The target was an outer membrane protein beta-barrel domain-containing protein from Alteromonadales, possibly just one domain of it: MKIAVFGAGALCLVAFSSNANPELGVMVGSDNGISAQFNDIRVNLGLNDFSLSGDKIIGFPEQQYFYYGFGGKWSDHHHHKLGARAVFGAHTVVDKFRFFAELQPIVYVIDDLEVKLEASAGVRYMF

The starting design was a 65-residue minibinder: QKLSFSRKEMLRGVFTGIAEIFKQIPEEEEAKEIYKFMADVVLGDDGEELKKEFLKIFEEKWKEK

Modelled complex:
């Protein structure tokens, strides 16, 4: 019941304290919800099974379309509570909007080791 | 049923936070349209009453600006 208030507060604090190029938007795919990025740190909040992920996003100096990254995901799923993942994606900017699509191979490590391939696509507004 | 109620409360908090962050956007109409789009994507077809509530939250937060 109070989780939503903490979620809202956490988003405001991160956006305010970053003072860098924040982006905020939505994603759909393996998790549907909110996607935020602050420079090279990406935070996603999944709202269909409540999940929280964070990734370091790394671009390539030769082009601006593809990126990769690595990070972790916690979720309120019985068997998939904590995982480590890689991120491989593509993005493009139109006006103030970043469109993205990515694949996230993930290894869940709590209870059993399980390897899955997850995916997300979405759009963020660039402040 | 329980998850549905908890999801609505979670979404209300999230969109309250988004409305607060969106005060940083200079133009109200641009911010409002992006906010509505995000609510449409997250809530889909079955959230029209909740979308109206979120828009009210946005307008209240904008007036605090």
């Amino acid at each position: 019941m109070k989780i939503a208030v903490f979620g809202a507060g956490a988003l405001c604090l991160v956006a305010f304290s970053s003072n860098a190029n924040p982006e905020l938007g939505v994603m759909v795919g393996s998790d549907n919800g909110i996607s935020a990025q602050f420079n090279d740190i990406r935070v996603n909040l999944g709202l269909n099974d409540f999940s929280l992920s964070g990734d370091k996003i790394i671009g390539f100096p030769e082009q601006q379309y593809f990126y990769y990254g690595f990070g972790g995901k916690w979720s309120d799923h019985h068997h998939h509570k904590l995982g480590a993942r890689a991120v491989f994606g593509a993005h493009t900017v139109v006006d103030k909007f970043r469109f993205f699509a990515e694949l996230q191979p993930i290894v869940y490590v709590i209870d059993d080791l399980e390897v899955k391939l997850e995916a997300s696509a979405g759009v963020r507004y660039m402040f | 049923q329980k998850l549905s109620f908890s999801r609505k409360e979670m979404l209300r908090g999230v969109f309250t936070g988004i409305a607060e962050i969106f005060k940083q956007i200079p133009e109200e109409e641009e911010a409002k349209e992006i906010y509505k789009f995000m609510a449409d994507v997250v809530l889909g077809d079955d959230g029209e009453e909740l979308k109206k509530e979120f828009l009210k939250i946005f307008e209240e937060k904008w007036k605090e600006k």

The site was largely hydrophobic. It spanned target strands carrying Leu24, Val26, Ile34, Phe97, Val123 and Tyr125, a helical stretch with Ala8 and Cys12, and the loop residues Leu47, Asn48, Phe50 and Phe127. The binder faced it with its first two helices and the loop between them. Nothing was tested in a lab, so every structure and effect on binding here is a prediction.

## Design 1: R7L/M10H/F37L

The R7L/M10H/F37L mutant was predicted to bind far less avidly than the starting sequence, which remained the working design. In the binder's first helix, Arg7 had hydrogen-bonded to the backbone of target Leu47 and Asn48, while Met10 lay against Leu47 and Phe50. In its second helix, Phe37 had met target Val123.

The mutant could not be placed reliably on the target. Leucine's side chain cannot form hydrogen bonds, histidine is more polar than methionine, and position 37 lost its ring. Any of these could have contributed.

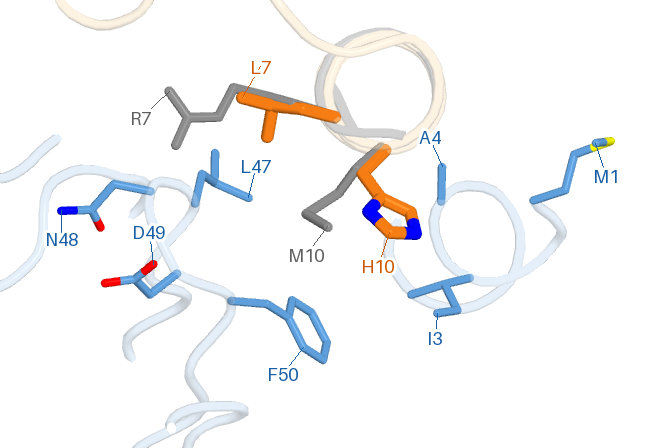
M10H and R7L laid onto the earlier pose, with old side chains in gray, new ones in orange, and target residues including Leu47, Asn48 and Phe50 in blue. In every panel, a dashed line is a polar contact in that particular model; the description keeps to bonds found in a majority of the models.

## Design 2: I21F/F37M

The complex with the I21F/F37M variant was modelled as far weaker than that with the working design, and both mutations were dropped. Binder Ile21 had nestled among target Leu11, Cys12, Ala15, Leu24 and Phe127. No dependable arrangement emerged for the variant. A rigid ring may have crowded that space, or flexible methionine may have been a poor substitute for Phe37 against target Val123.

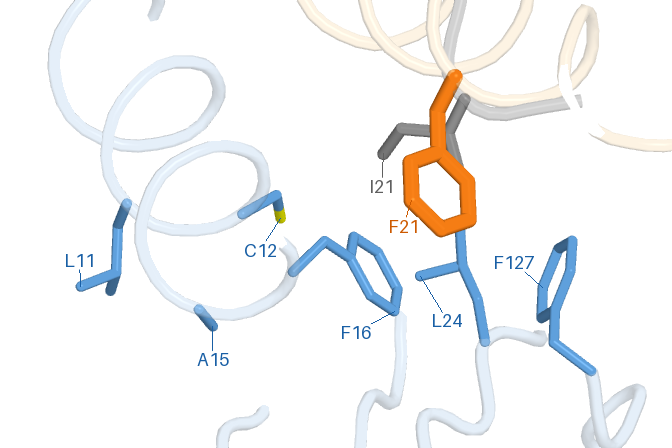
I21F among target Leu11, Cys12, Ala15, Phe16, Leu24 and Phe127.

## Design 3: M10L

The binder bearing M10L was expected to engage the target about as tightly as the working design. Leucine kept methionine's contact with target Leu47 but lost the one with Phe50. The position apparently tolerated another aliphatic side chain, but with no clear gain, Met10 stayed.

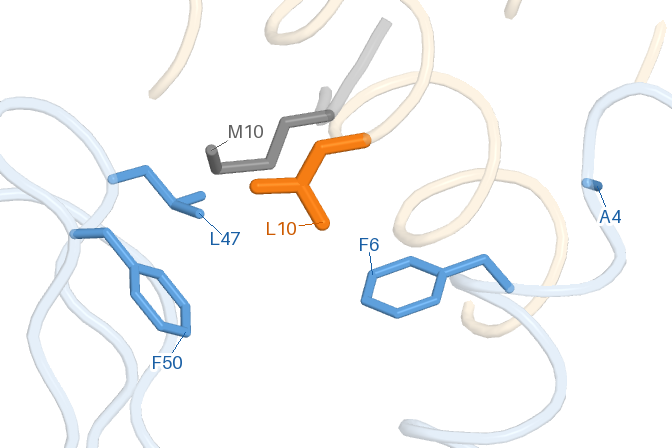
M10L beside target Ala4, Phe6, Leu47 and Phe50.

## Design 4: I34A

Against the target, the I34A variant was predicted to perform far worse than the working design, and it was set aside. The binder's Ile34, in the second helix, had rested against target Phe97 and Tyr125. With alanine there, the binder's placement became uncertain. A lone methyl group was probably too short to cover those aromatic rings.

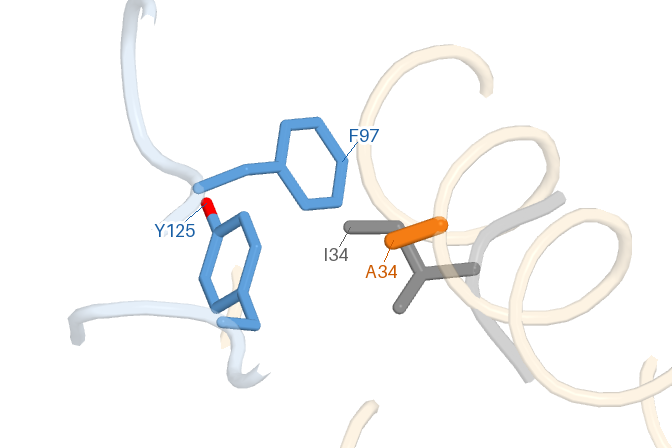
Binder mutation I34A beside target Phe97 and Tyr125.

## Design 5: L11Y/V14W

For L11Y/V14W, computed binding was far lower, so the working design stood. Binder Leu11 and Val14, a turn apart in the first helix, had touched target Leu47 and Ile34, respectively. The variant gave no trustworthy complex. Large aromatics may have overfilled a surface suited to smaller side chains, though their separate effects were unknown.

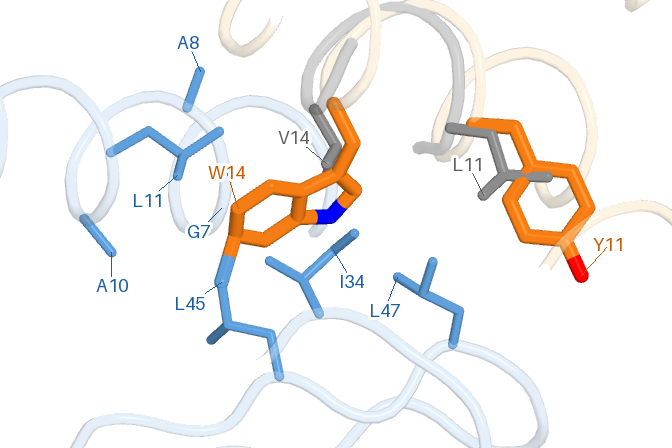
L11Y and V14W near target Ile34, Leu45 and Leu47.

## Design 6: F37I

The F37I mutant was predicted to bind far less avidly than the working design, and Phe37 stayed. Its ring had contacted target Val123, whereas the mutant had no well-defined binding position. Isoleucine is also hydrophobic, so the ring's reach or flat shape may have mattered. The earlier leucine and methionine variants fitted that reading, although both carried other mutations.

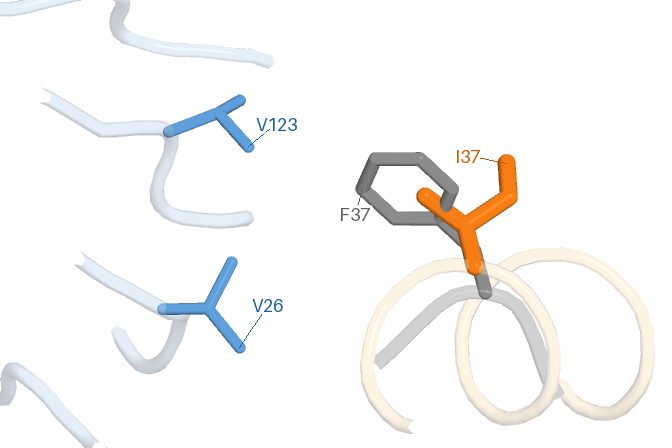
F37I beside target Val26 and Val123.

## Design 7: G17K/I25L

The modelled complex with G17K/I25L held together less tightly than that with the working design, and the pair was discarded. Gly17, in the binder's first helix, had only grazed target Ala8 and Cys12, and lysine found no lasting partner. In the binder's loop, Leu25 kept isoleucine's contacts with target Tyr125 and Phe127.

Elsewhere, binder Val42 reached target Leu47, while binder Ile21 lost target Leu24. That trade may have been unfavorable, but it could not be assigned to either mutation.

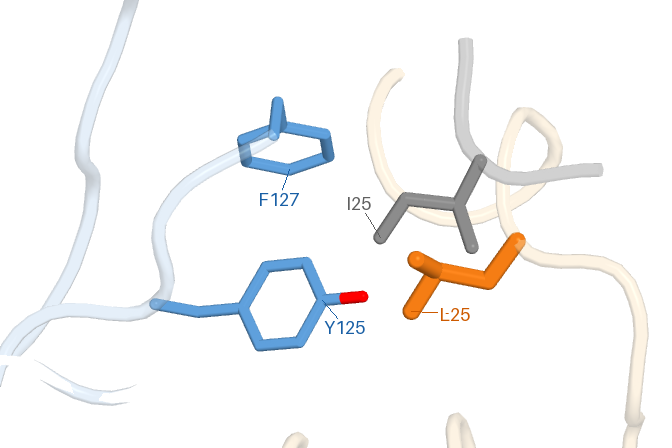
I25L beside target Tyr125 and Phe127.

## Design 8: I34L

The binder bearing I34L was expected to engage the target about as tightly as the working design, which kept its isoleucine. Leucine still met target Phe97 and Tyr125, while the binder shifted and its Ile21 picked up target Phe16. Together with I34A, this suggested that hydrophobic bulk mattered more here than exact branching.

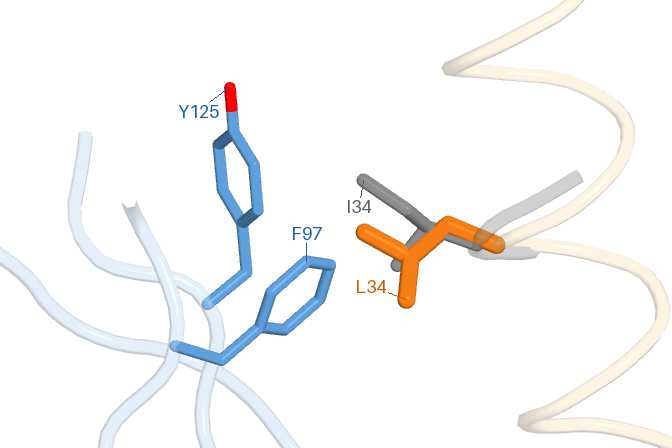
Binder mutation I34L beside target Phe97 and Tyr125.

## Design 9: G17D/K23L

The G17D/K23L variant was predicted to perform better against the target, and it became the working design. Where glycine had merely brushed target Ala8 and Cys12, binder Asp17 settled against both. Position 23, also in the first helix, made no consistent target contact as lysine or leucine.

A short side chain may have filled a gap that did not suit the longer, positively charged lysine of design 7. Leucine could also have helped the helix form, so neither mutation earned sole credit.

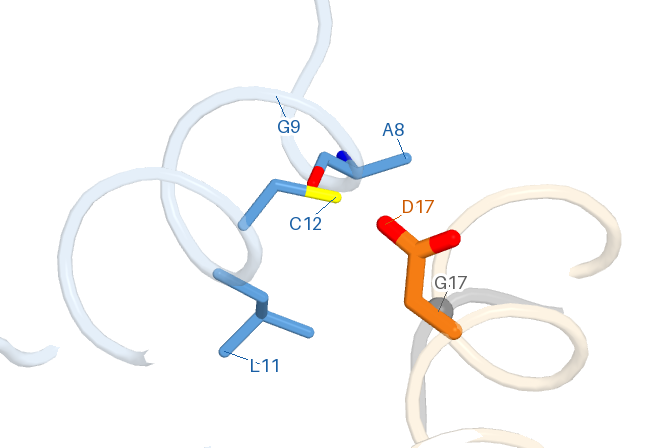
G17D beside target Ala8, Gly9, Leu11 and Cys12.

## Design 10: G13I/V14E/F22W

For G13I/V14E/F22W, predicted binding was far lower, and none of the mutations was kept. Along the binder's first helix, Gly13 had skimmed target Ala8, Val14 had met target Ile34, and Phe22 had leaned on target Phe127. No credible bound structure emerged. Burying glutamate's charge against a nonpolar surface was one plausible cost, and extra bulk at positions 13 and 22 was another.

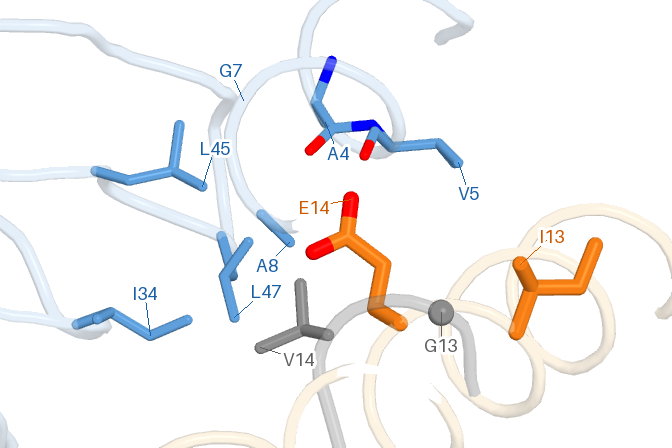
G13I and V14E near target Ala8, Ile34, Leu45 and Leu47.

## Design 11: V14A/I25T/E30K

The V14A/I25T/E30K mutant was expected to bind far less avidly than the working design and was dropped. Its position on the target was unresolved, leaving only the old contacts as clues. Alanine shortened the side chain facing target Ile34, and threonine added a hydroxyl where binder Ile25 had met target Tyr125 and Phe127. E30K reversed a second-helix charge that had lain just within reach of Tyr125.

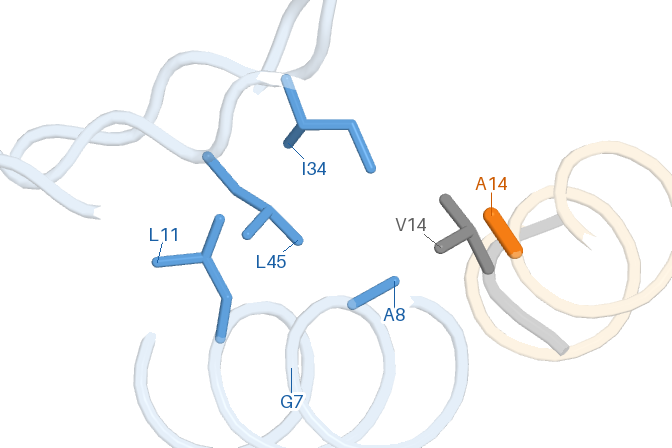
V14A near target Ala8, Leu11, Ile34 and Leu45.

## Design 12: V14A

The complex with V14A alone was modelled as far weaker than that with the working design, so Val14 stayed. Valine had contacted target Ile34, and with alanine the binder could not be positioned with any certainty. This mutation was enough for a large predicted loss, though that did not clear its partners in design 11. With the tryptophan and glutamate variants, it suggested a spot for a medium-sized, nonpolar side chain.

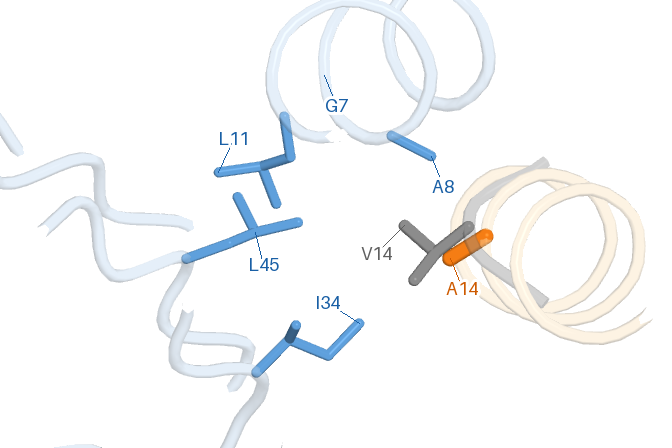
V14A with target Gly7, Ala8, Leu11, Ile34 and Leu45.

## Design 13: M10V

The binder bearing M10V was predicted to engage the target more tightly, and the mutation joined G17D/K23L in the working design. Valine kept target Phe50, gave up Leu47 and gained target Val5. Leucine, in an earlier background, had kept only Leu47 and made little difference. Compact valine may have fitted better between Phe50 and the target's N-terminal segment.

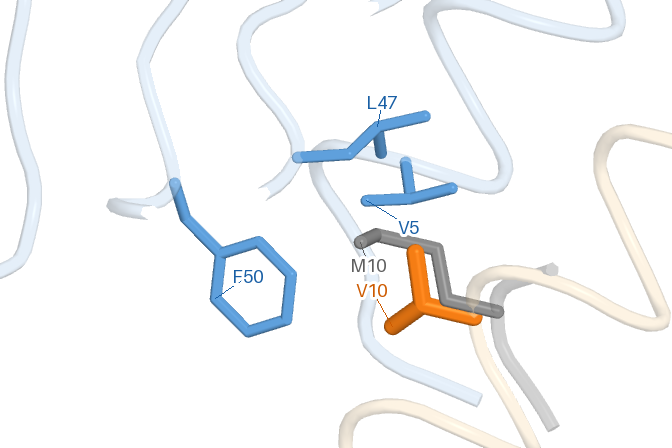
M10V beside target Val5, Leu47 and Phe50.

## Design 14: E59K

Against the target, the E59K variant was computed to perform worse than the working design, and Glu59 stayed. This position, in the binder's third helix, had no persistent target contact with either side chain. The contacts did not explain the result.

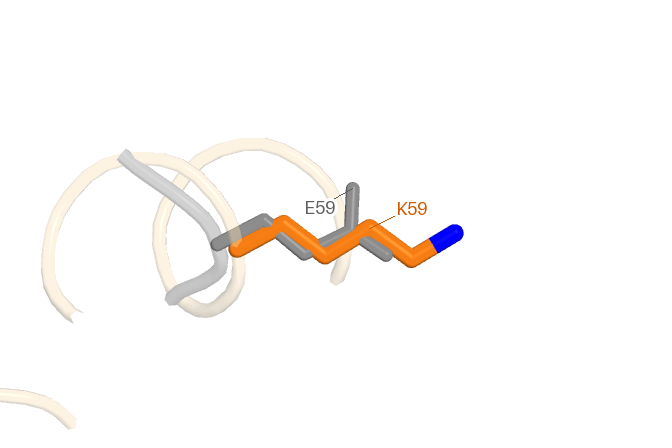
E59K, with no target residue close enough to be drawn.

## Design 15: L3F/K36L/D46G

For L3F/K36L/D46G, predicted binding was higher, and all three mutations entered the working design. Binder positions 3 and 46 lay in loops and position 36 in the second helix, and none engaged the target consistently before or after. Binder Arg7 even lost its hydrogen bond to the backbone of target Asn48. The contacts offered no explanation for the gain, which may have arisen within the binder's own fold.

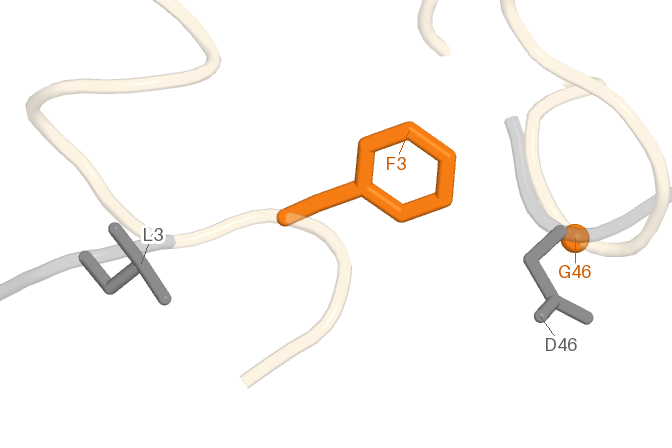
L3F and D46G, with the old binder laid onto the new pose and no target residue near enough to show.

## Design 16: R7Q

The R7Q mutant was expected to bind less avidly than the working design, so Arg7 stayed. Arginine had still hydrogen-bonded to the backbone of target Leu47, whereas glutamine made only glancing contact with Asn48 and Phe50. Glutamine can donate hydrogen bonds too, but it probably lacked the reach for this one.

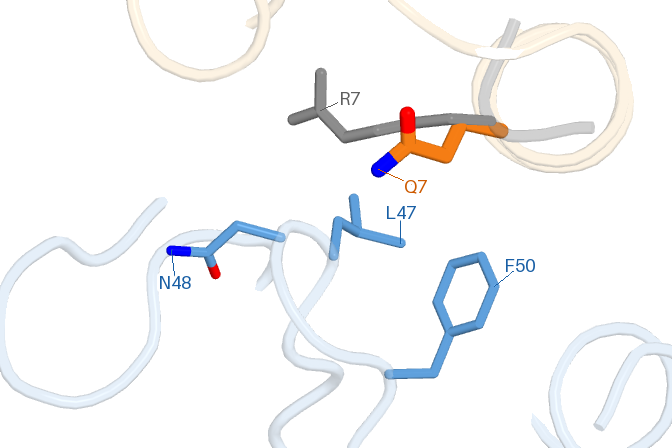
R7Q beside target Leu47, Asn48 and Phe50.

## What this target wants

The best design overall was design 15, carrying L3F/M10V/G17D/K23L/K36L/D46G relative to the start: QKFSFSRKEVLRGVFTDIAEIFLQIPEEEEAKEIYLFMADVVLGDGGEELKKEFLKIFEEKWKEK

It was predicted to bind far better than the starting design, and its interface was modelled with confidence.

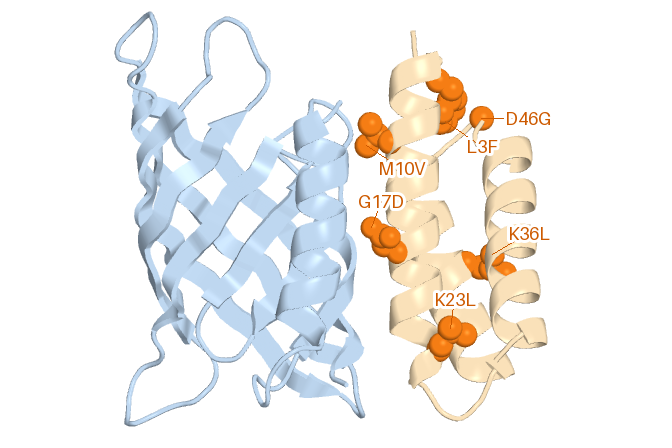
The final complex, with the target in pale blue, the binder in pale orange and the side chains that differ from the start as orange spheres.

The predictions favored a closely fitted hydrophobic face. In the binder's first helix, Val10 finished against target Ala4 and Phe50, while Leu11, Val14 and Ile18 covered target Leu47, Ile34 and Leu24. Binder Ile21, Phe22, Gln24 and Ile25 gathered around target Phe127. In the second helix, binder Ile34 met target Phe97 and Tyr125, and binder Phe37 met target Val123. The binder's Met38, Val41 and Val42 covered target Gly25, Val26 and Gly33.

On the binder, the predictions favored valine at 10 and 14, isoleucine or leucine at 34, and phenylalanine at 37. They also favored a long hydrogen-bond donor, arginine, at 7, and the pairing of Asp17 with Leu23. They argued against alanine at 14 or 34, isoleucine at 37, glutamine at 7 and, away from the interface, lysine at 59. Less certainly, since those mutations came in groups, they discouraged adding charge or larger aromatic rings to the first helix's hydrophobic stripe at 11, 14, 21 and 22.